Target, a DinB superfamily protein from Chloroflexota: MNMKHHILAALREVFGQWEDLLDSLSEAQITAPLAPSEWSVKDVIAHLWIWQQRSLARSEAARLDREPVYPDWPVAGDPDGEGGADPVNDWIHATYQDASWASLRQEWRAGFIRLLNSAKQIPERDLLDGSRHAWLNGYSMADVLIGSYDHHKEHLDGLREWLREHRQEL

Starting nanobody, numbered sequentially along its chain: EVQLVESGGRLVRTGGSLRLSCAASGSIALVYKMGWFRQAPGKEREVVALIRRYGNSTWHADFVKGRFTISRDNAKNTVYLQMNSLKPEDTAVYYCAAKLWYGRFDYWGQGTQVTVSS

Co-folded model of the target and the binder:
């Protein structure tokens, strides 16, 4: 099994683990704040969905051998810069806090599947090559995919720990 | 709630080394980042180094790169700042801070004094 297959398998695994976790929760549990955080599981899914749009833009650019067309978020500053994520996260929360759970889950699911399908079409040599795309500034597309995996895994692990701590009250 | 307790601040000589510790307790499941900030008298608090609770990502301010290293021990829920090649301008109260998912640094320790003598 080559490195590309390992990366895609890891992404499929974390996606499935998220799907299983979400299926185990009622909508009341999905929308309740994860005290002491103000955010709910719904807010986490909106956050994961929105940030992964940048990963998808990069994967599509790599597949089509072009520069990425990033989402045009109404947020000043460089999202990749230090502290730049905080304004984006605030905007996501403000924008999607009243969106329906069913709609957000569907958008997140569709976006994740699109990323997987896009990345499958990138030859492994190009995926692993840190110099293949100048606009990645020394990073490879594999690094982008691993980053998306890590981002989903981080929140999954934290939520699982939170649920263990609060199992009598969610 | 998240509670943070710093330790390790003391008087050291220029060129010396010091290790700060920050133990986290309470509702720490959703802690996303922890870090060290410092505040010298009459100056604003500034970020020194940051570490994600999950993964291996660290960040260091340019004024400490090569001299300070942030690390963590998740089994102890403790974050460290190894401070080498200390200079008088590193003299400050050092604060441990934590941010939850999608928040700001809202949880702070009481601070620990580091004093670097000439």
């Amino acid at each position: 099994m080559n490195m590309k297959h390992h990366i895609l398998a890891a992404l499929r695994e974390v996606f499935g683990q998220w799907e299983d976790l979400l299926d185990s929760l009622s909508e009341a549990q999905i929308t309740a704040p994860l005290a002491p955080s103000e955010w709910s599981v719904k807010d986490v899914i909106a956050h994961l969905w929105i940030w992964q749009q940048r990963s998808l833009a990069r994967s599509e650019a790599a597949r089509l051998d072009r520069e990425p067309v990033y989402p045009d978020w109404p947020v000043a500053g460089d999202p990749d810069g230090e502290g730049g994520a905080d304004p984006v996260n605030d905007w996501i929360h403000a924008t999607y806090q009243d969106a329906s759970w069913a709609s957000l889950r569907q958008e997140w699911r569709a976006g994740f599947i699109r990323l997987l399908n896009s990345a499958k079409q990138i030859p492994e040599r190009d995926l692993l090559d840190g110099s293949r795309h100048a606009w990645l500034n020394g990073y490879s597309m594999a690094d982008v995919l691993i980053g998306s995996y890590d981002h989903h895994k981080e929140h999954l692990d934290g939520l699982r720990e939170w649920l263990r701590e609060h199992r009598q009250e969610l | 709630e998240v509670q943070l307790v710093e330790s390790g601040g003391r008087l050291v000589r220029t060129g010396g080394s010091l290790r700060l510790s920050c133990a986290a307790s309470g509702s720490i499941a959703l802690v996303y980042k922890m870090g060290w900030f410092r505040q010298a008298p009459g100056k604003e608090r500034e970020v020194v180094a940051l570490i994600r609770r999950y993964g291996n990502s660290t960040w260091h301010a340019d004024f400490v790169k090569g001299r300070f290293t942030i690390s963590r021990d998740n089994a102890k829920n403790t974050v460290y700042l190894q401070m080498n090649s200390l200079k008088p301008e590193d003299t400050a109260v050092y604060y441990c801070a934590a941010k939850l998912w999608y928040g700001r640094f809202d949880y702070w320790g009481q601070g620990t004094q580091v004093t670097v003598s000439s």

All structures and binding outcomes here are computed predictions, not measurements.

## Design 1: Y102F

Problem: Is predicted binding better, worse or the same with Y102F, in CDR3 of the starting nanobody?

Solution: Better. Y102 rests against target W39, H47, N89 and H155, hydrogen bonding to the last. Phenylalanine gives up H155, keeps the others and adds target V44, which suggests that this pocket prefers a nonpolar ring. Elsewhere, binder R104 gains a salt bridge to target D86, and binder W59 loses touch with target E82. This design becomes the reference, on which further edits are made.

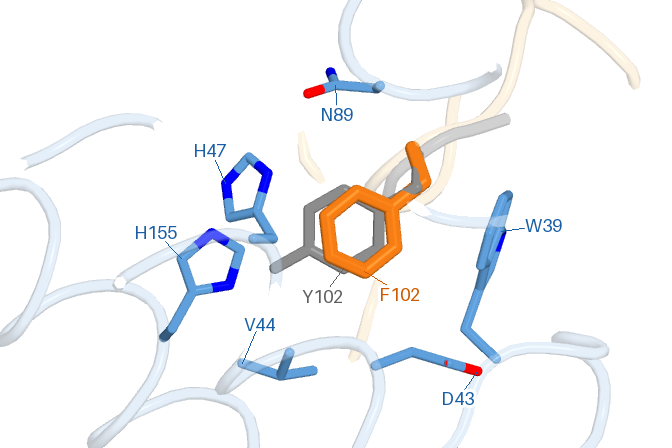
Y102F, with the old side chain in gray, the new one in orange, and target residues including W39, V44, H47 and H155 in blue. These views use one predicted model apiece and draw its polar contacts as dashes; the text counts only contacts that most of the models share.

## Design 2: A29S

Problem: Is A29S, in CDR1, predicted to improve binding, or is it a liability?

Solution: It's a predicted liability, and the reference stands. Like alanine, serine lies against target E161 and W162, and it adds a hydrogen bond to target E165. That bond may not repay the cost of stripping water from a hydroxyl at a snug contact.

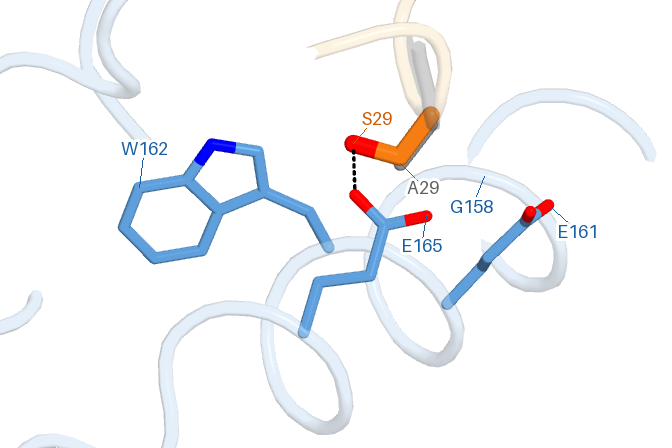
A29S beside target E161, W162 and E165.

## Design 3: K99I

Problem: True or false: K99I, in CDR3, would cost the nanobody some predicted binding.

Solution: True; the predicted loss is large, so K99 stays. In the reference, this lysine forms a salt bridge with target D86. Isoleucine is short, branched and uncharged, and the variant cannot be placed reliably on the target. The missing charge pair is a plausible cause, though the loop's shape could also suffer.

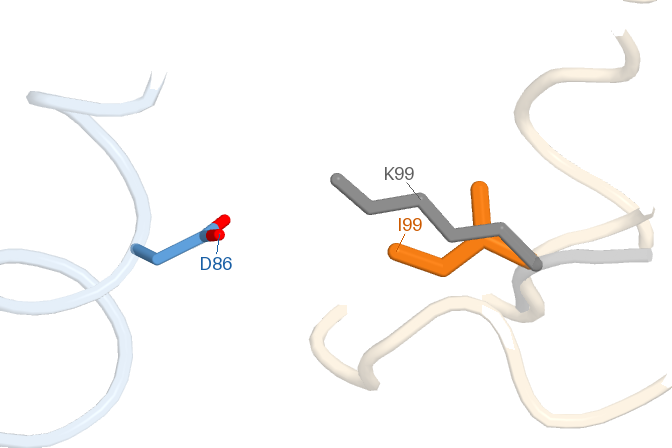
K99I with target D86.

## Design 4: R104N

Problem: Is the CDR3 variant R104N expected to bind better than the reference, worse, or the same?

Solution: Far worse in the prediction, and the edit is dropped. Binder R104 lies against target D86 and forms salt bridges with both D86 and D90. With asparagine, no dependable model of the complex emerges. A short, neutral amide probably lacks the reach and charge to serve these acids.

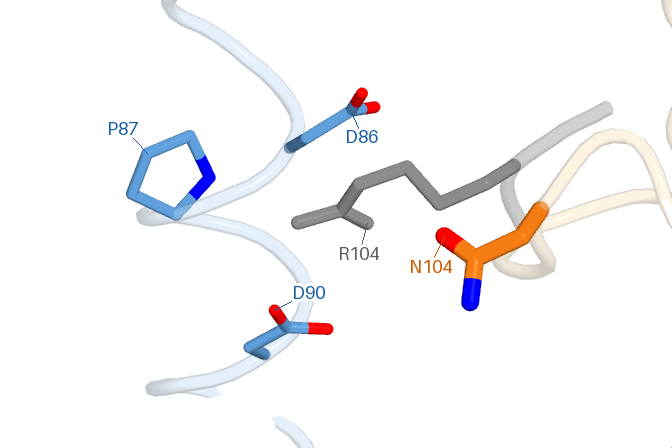
R104N near target D86, P87 and D90.

## Design 5: R53Y

Problem: Does R53Y, in CDR2, help or hurt modelled binding?

Solution: It hurts modelled binding badly, so the reference keeps R53. The arginine pairs with target E161, whereas the tyrosine variant has no convincing bound arrangement. Tyrosine can donate a hydrogen bond but cannot balance a carboxylate's charge, which seems to be what matters here.

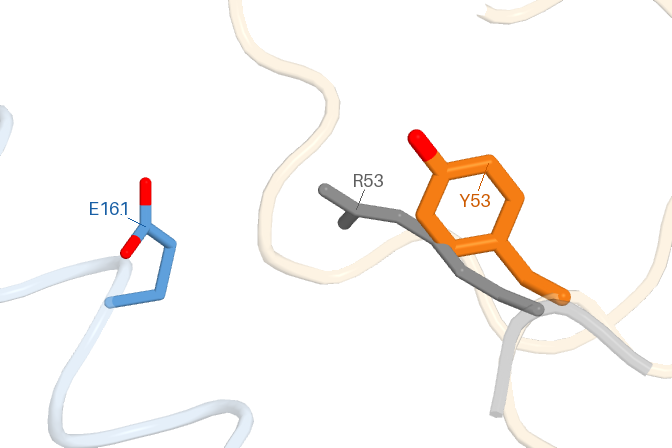
R53Y with target E161.

## Design 6: G26N

Problem: True or false: G26N, in CDR1, would weaken computed binding.

Solution: True; computed binding falls sharply, and G26 is retained. The glycine only grazes target E165, yet with asparagine the nanobody's placement becomes uncertain. Contacts do not explain so large an effect. Glycine may allow a backbone turn or a tight fit that the loop needs.

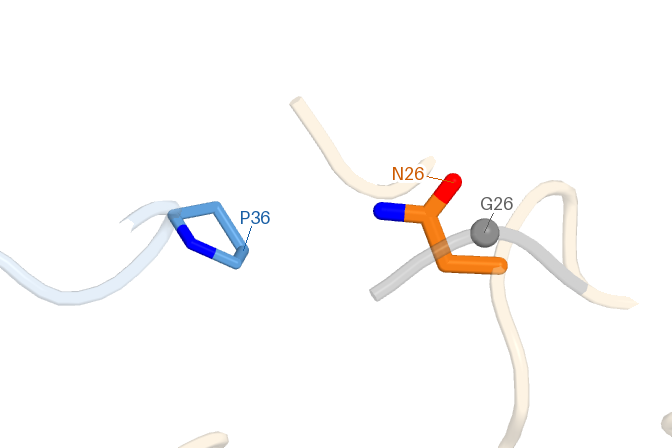
G26N near target P36.

## Design 7: R104L

Problem: How does R104L, in CDR3, compare with the reference for predicted binding: better, worse or the same?

Solution: Far worse, so arginine stays. Leucine cannot form the salt bridges to target D86 and D90, and no trustworthy complex is found. Since a polar and a hydrophobic replacement both fare poorly, the long, positively charged side chain is probably what this acidic patch requires.

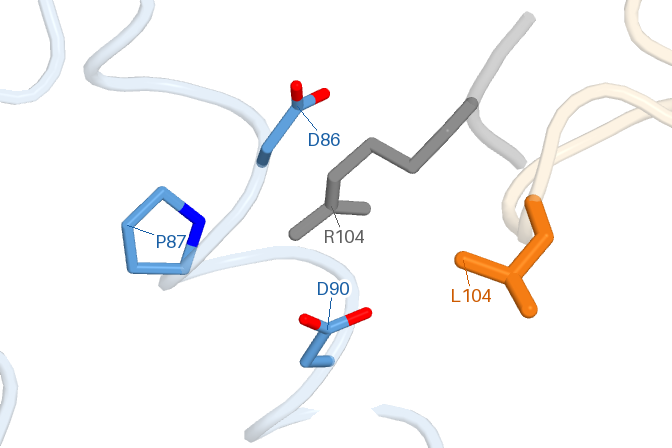
R104L alongside target D86, P87 and D90.

## Design 8: L100K

Problem: Is L100K, in CDR3, an asset or a liability for expected binding?

Solution: It's predicted to be a severe liability and is discarded. Binder L100 nestles against P36 and S37 in a target loop, while the lysine variant finds no clear way to sit on the target. Lysine likely brings a charge where nonpolar contact with proline is preferred, even though the target is acidic elsewhere.

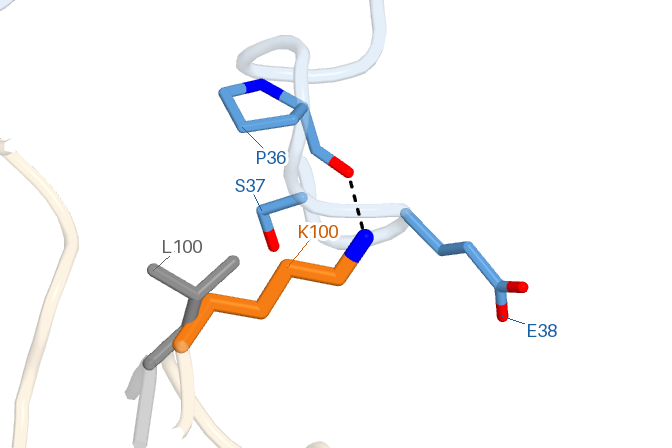
L100K beside target P36, S37 and E38.

## Design 9: Y32E

Problem: True or false: Y32E, in CDR1, would sacrifice some predicted binding.

Solution: False; predicted binding improves, and this design becomes the reference. Tyrosine and glutamate each make only glancing contact with target E154, so direct contacts do not account for the gain, and an acid near an acid would ordinarily be unwelcome. Binder Y54 newly touches target D157, hinting at an indirect adjustment of the loops.

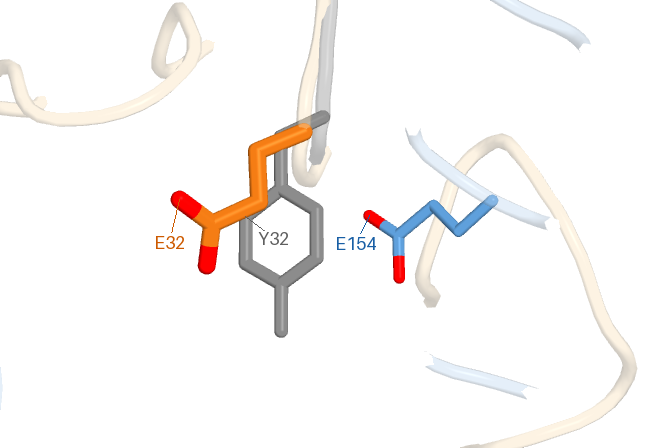
Y32E with target E154.

## Design 10: W101L

Problem: Does W101L, in CDR3, leave modelled binding better, worse or the same?

Solution: Far worse, and the reference is unchanged. The tryptophan spreads across target V44, H155 and G158, while leucine reaches only H155. Hydrophobicity alone appears insufficient, and a flat aromatic face may fit this helical surface better than a branched chain.

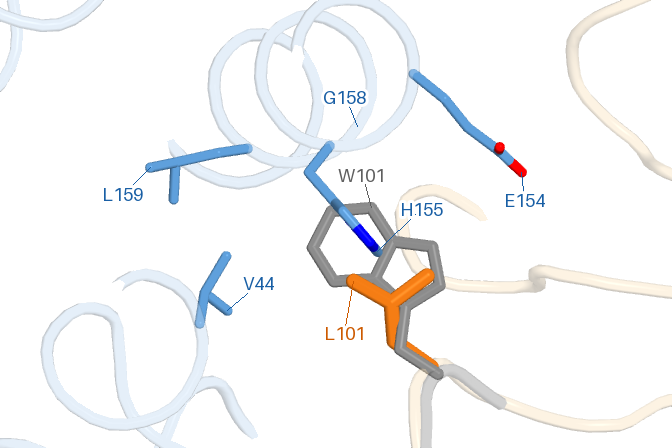
W101L among target V44, E154, H155, G158 and L159.

## Design 11: Y54K

Problem: Does Y54K, in CDR2, improve predicted binding, or is it a liability?

Solution: Neither; predicted binding is about the same, and the reference keeps Y54. The tyrosine covers target E154, D157 and G158 and hydrogen bonds to E161. Lysine holds no lasting contact, though binder Y107 now meets target P36. That contact, or a general attraction to the nearby acids, may offset the loss.

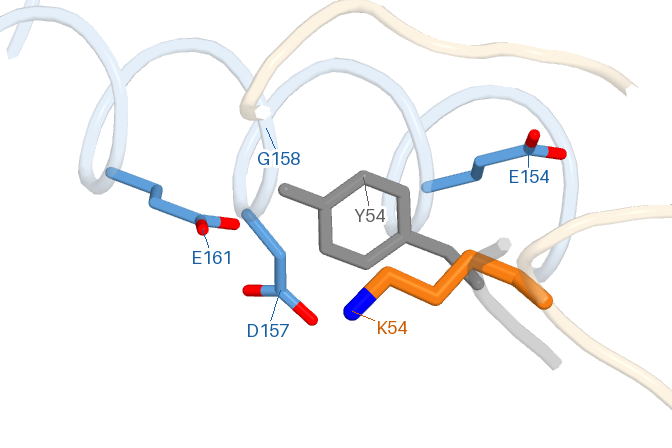
Y54K near target E154, D157, G158 and E161.

## Design 12: A29N

Problem: True or false: A29N, in CDR1, is expected to reduce binding.

Solution: True; much of the predicted binding is lost, so A29 remains. Alanine fits against target E161 and W162, but asparagine yields no reliable bound structure. Taken with the milder setback from serine, this suggests a tight spot that tolerates side chains less as they grow larger and more polar.

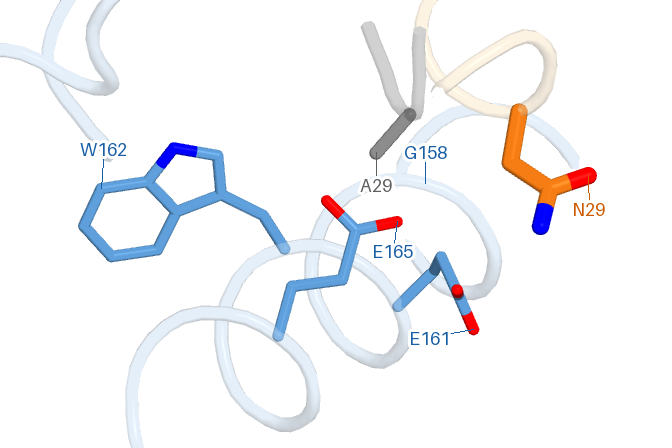
A29N alongside target E161, W162 and E165.

## Design 13: F102Y

Problem: With F102Y restoring the starting residue in CDR3, is computed binding better, worse or the same?

Solution: Worse, so F102 is kept. In the reference, phenylalanine touches target W39, V44, H47, N89 and H155. Tyrosine recovers its hydrogen bond to H155 but loses V44. This mirrors the first design and supports the idea that nonpolar fit is worth more here than the bond.

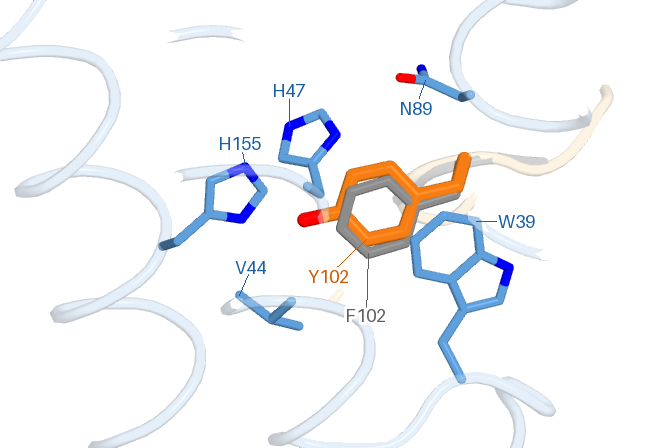
F102Y among target W39, V44, H47, N89 and H155.

## Design 14: G103T

Problem: Is G103T, in CDR3, a help or a hindrance to predicted binding?

Solution: Neither; it's roughly neutral in the prediction and is not carried forward. Both glycine and threonine merely brush target D86. The position seems to have room for a small side chain, but threonine finds nothing useful to do there.

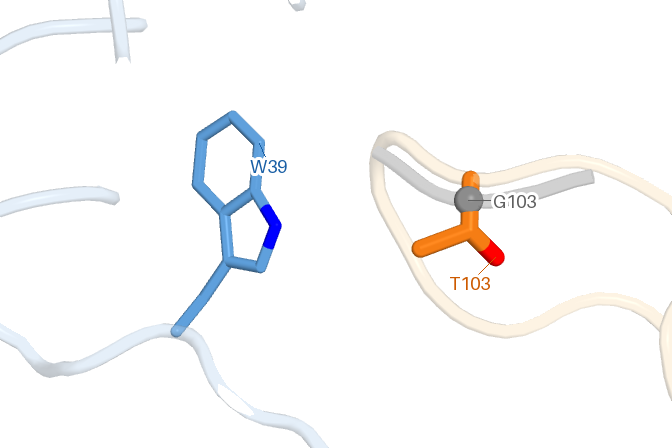
G103T with target W39.

## Design 15: W101F

Problem: True or false: W101F, in CDR3, would cost the nanobody some modelled binding.

Solution: False; it gains modelled binding and becomes the reference. Tryptophan contacts target V44, H155 and G158, whereas phenylalanine lies on E154 and H155. Binder L30 now reaches target G158, and binder E32 comes close to the like-charged target E154. A smaller ring may keep the aromatic face that leucine lacks while letting its neighbors settle closer, apparently outweighing any repulsion.

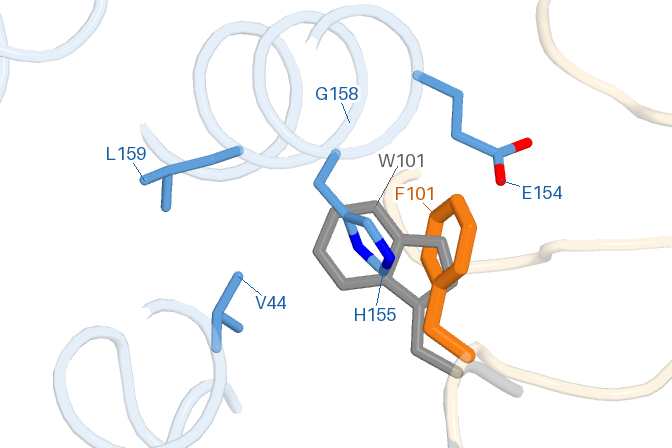
W101F beside target V44, E154, H155, G158 and L159.

## Design 16: L30Q

Problem: Is the CDR1 variant L30Q predicted to bind better than the reference, worse, or the same?

Solution: Worse, so L30 stays. Leucine sits among target L34, G158 and W162. Glutamine keeps L34 and W162, adds target S37 and hydrogen bonds to the backbone of G158. A polar amide is probably a poorer match for these hydrophobic neighbors, despite the added bond.

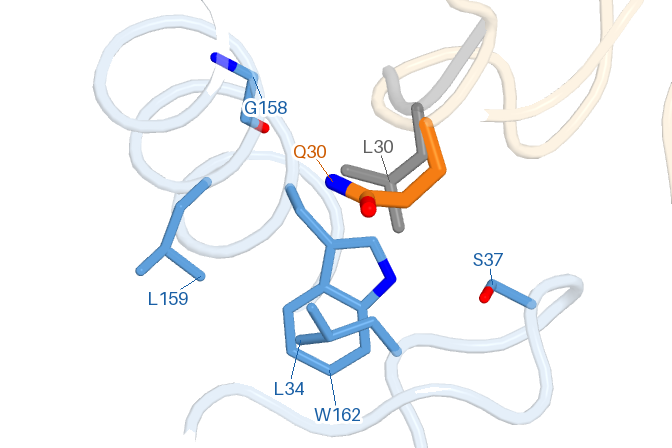
L30Q among target L34, S37, G158 and W162.

## What this target wants

The best design carries Y32E/W101F/Y102F. Its interface is modelled with confidence, and it is predicted to bind far better than the starting nanobody.

Final sequence: EVQLVESGGRLVRTGGSLRLSCAASGSIALVEKMGWFRQAPGKEREVVALIRRYGNSTWHADFVKGRFTISRDNAKNTVYLQMNSLKPEDTAVYYCAAKLFFGRFDYWGQGTQVTVSS

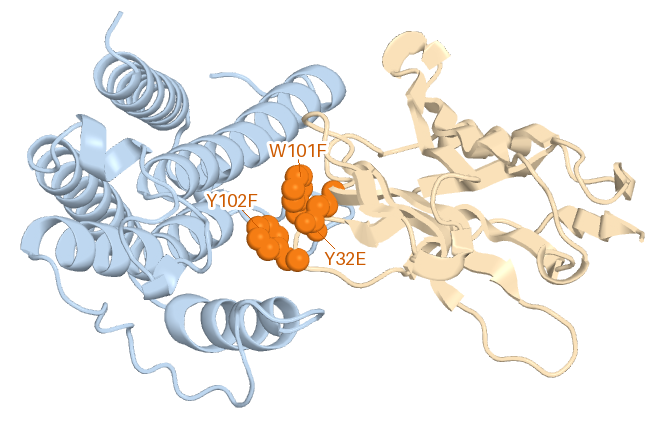
The whole final complex, with the target in pale blue, the binder in pale orange and the Y32E/W101F/Y102F side chains as orange spheres.

The predictions favor a nonpolar center flanked by positive charges. At the center, phenylalanine is the best residue tried at binder positions 101 and 102, the first lying on target E154 and H155, the second on target W39, V44, H47 and H155. Around them, the preferred residues are leucine at 100 against target P36 and S37, leucine at 30 against target L34, G158 and W162, and a small alanine at 29 against target E161 and W162.

For the target's acids, the predictions favor arginine at binder 104, facing D86 and D90, and at binder 53, facing E161. Binder R52 pairs with target E154, though no edit tests it. Lysine is strongly preferred to isoleucine at binder 99, even though its salt bridge is absent from the final model. Glycine at binder 26 and glutamate at 32 are also favored, for reasons the contacts leave open, while positions 54 and 103 each tolerate the one replacement tried.

The edits to avoid, by these predictions, are those that remove the positive charge at binder 53, 99 or 104, put lysine at 100 or asparagine at 26, or replace the ring at 101 with leucine. Trading nonpolar contact for a hydrogen bond is also disfavored: at binder 29, 30 and 102, the variant that makes the extra bond is predicted to bind less well.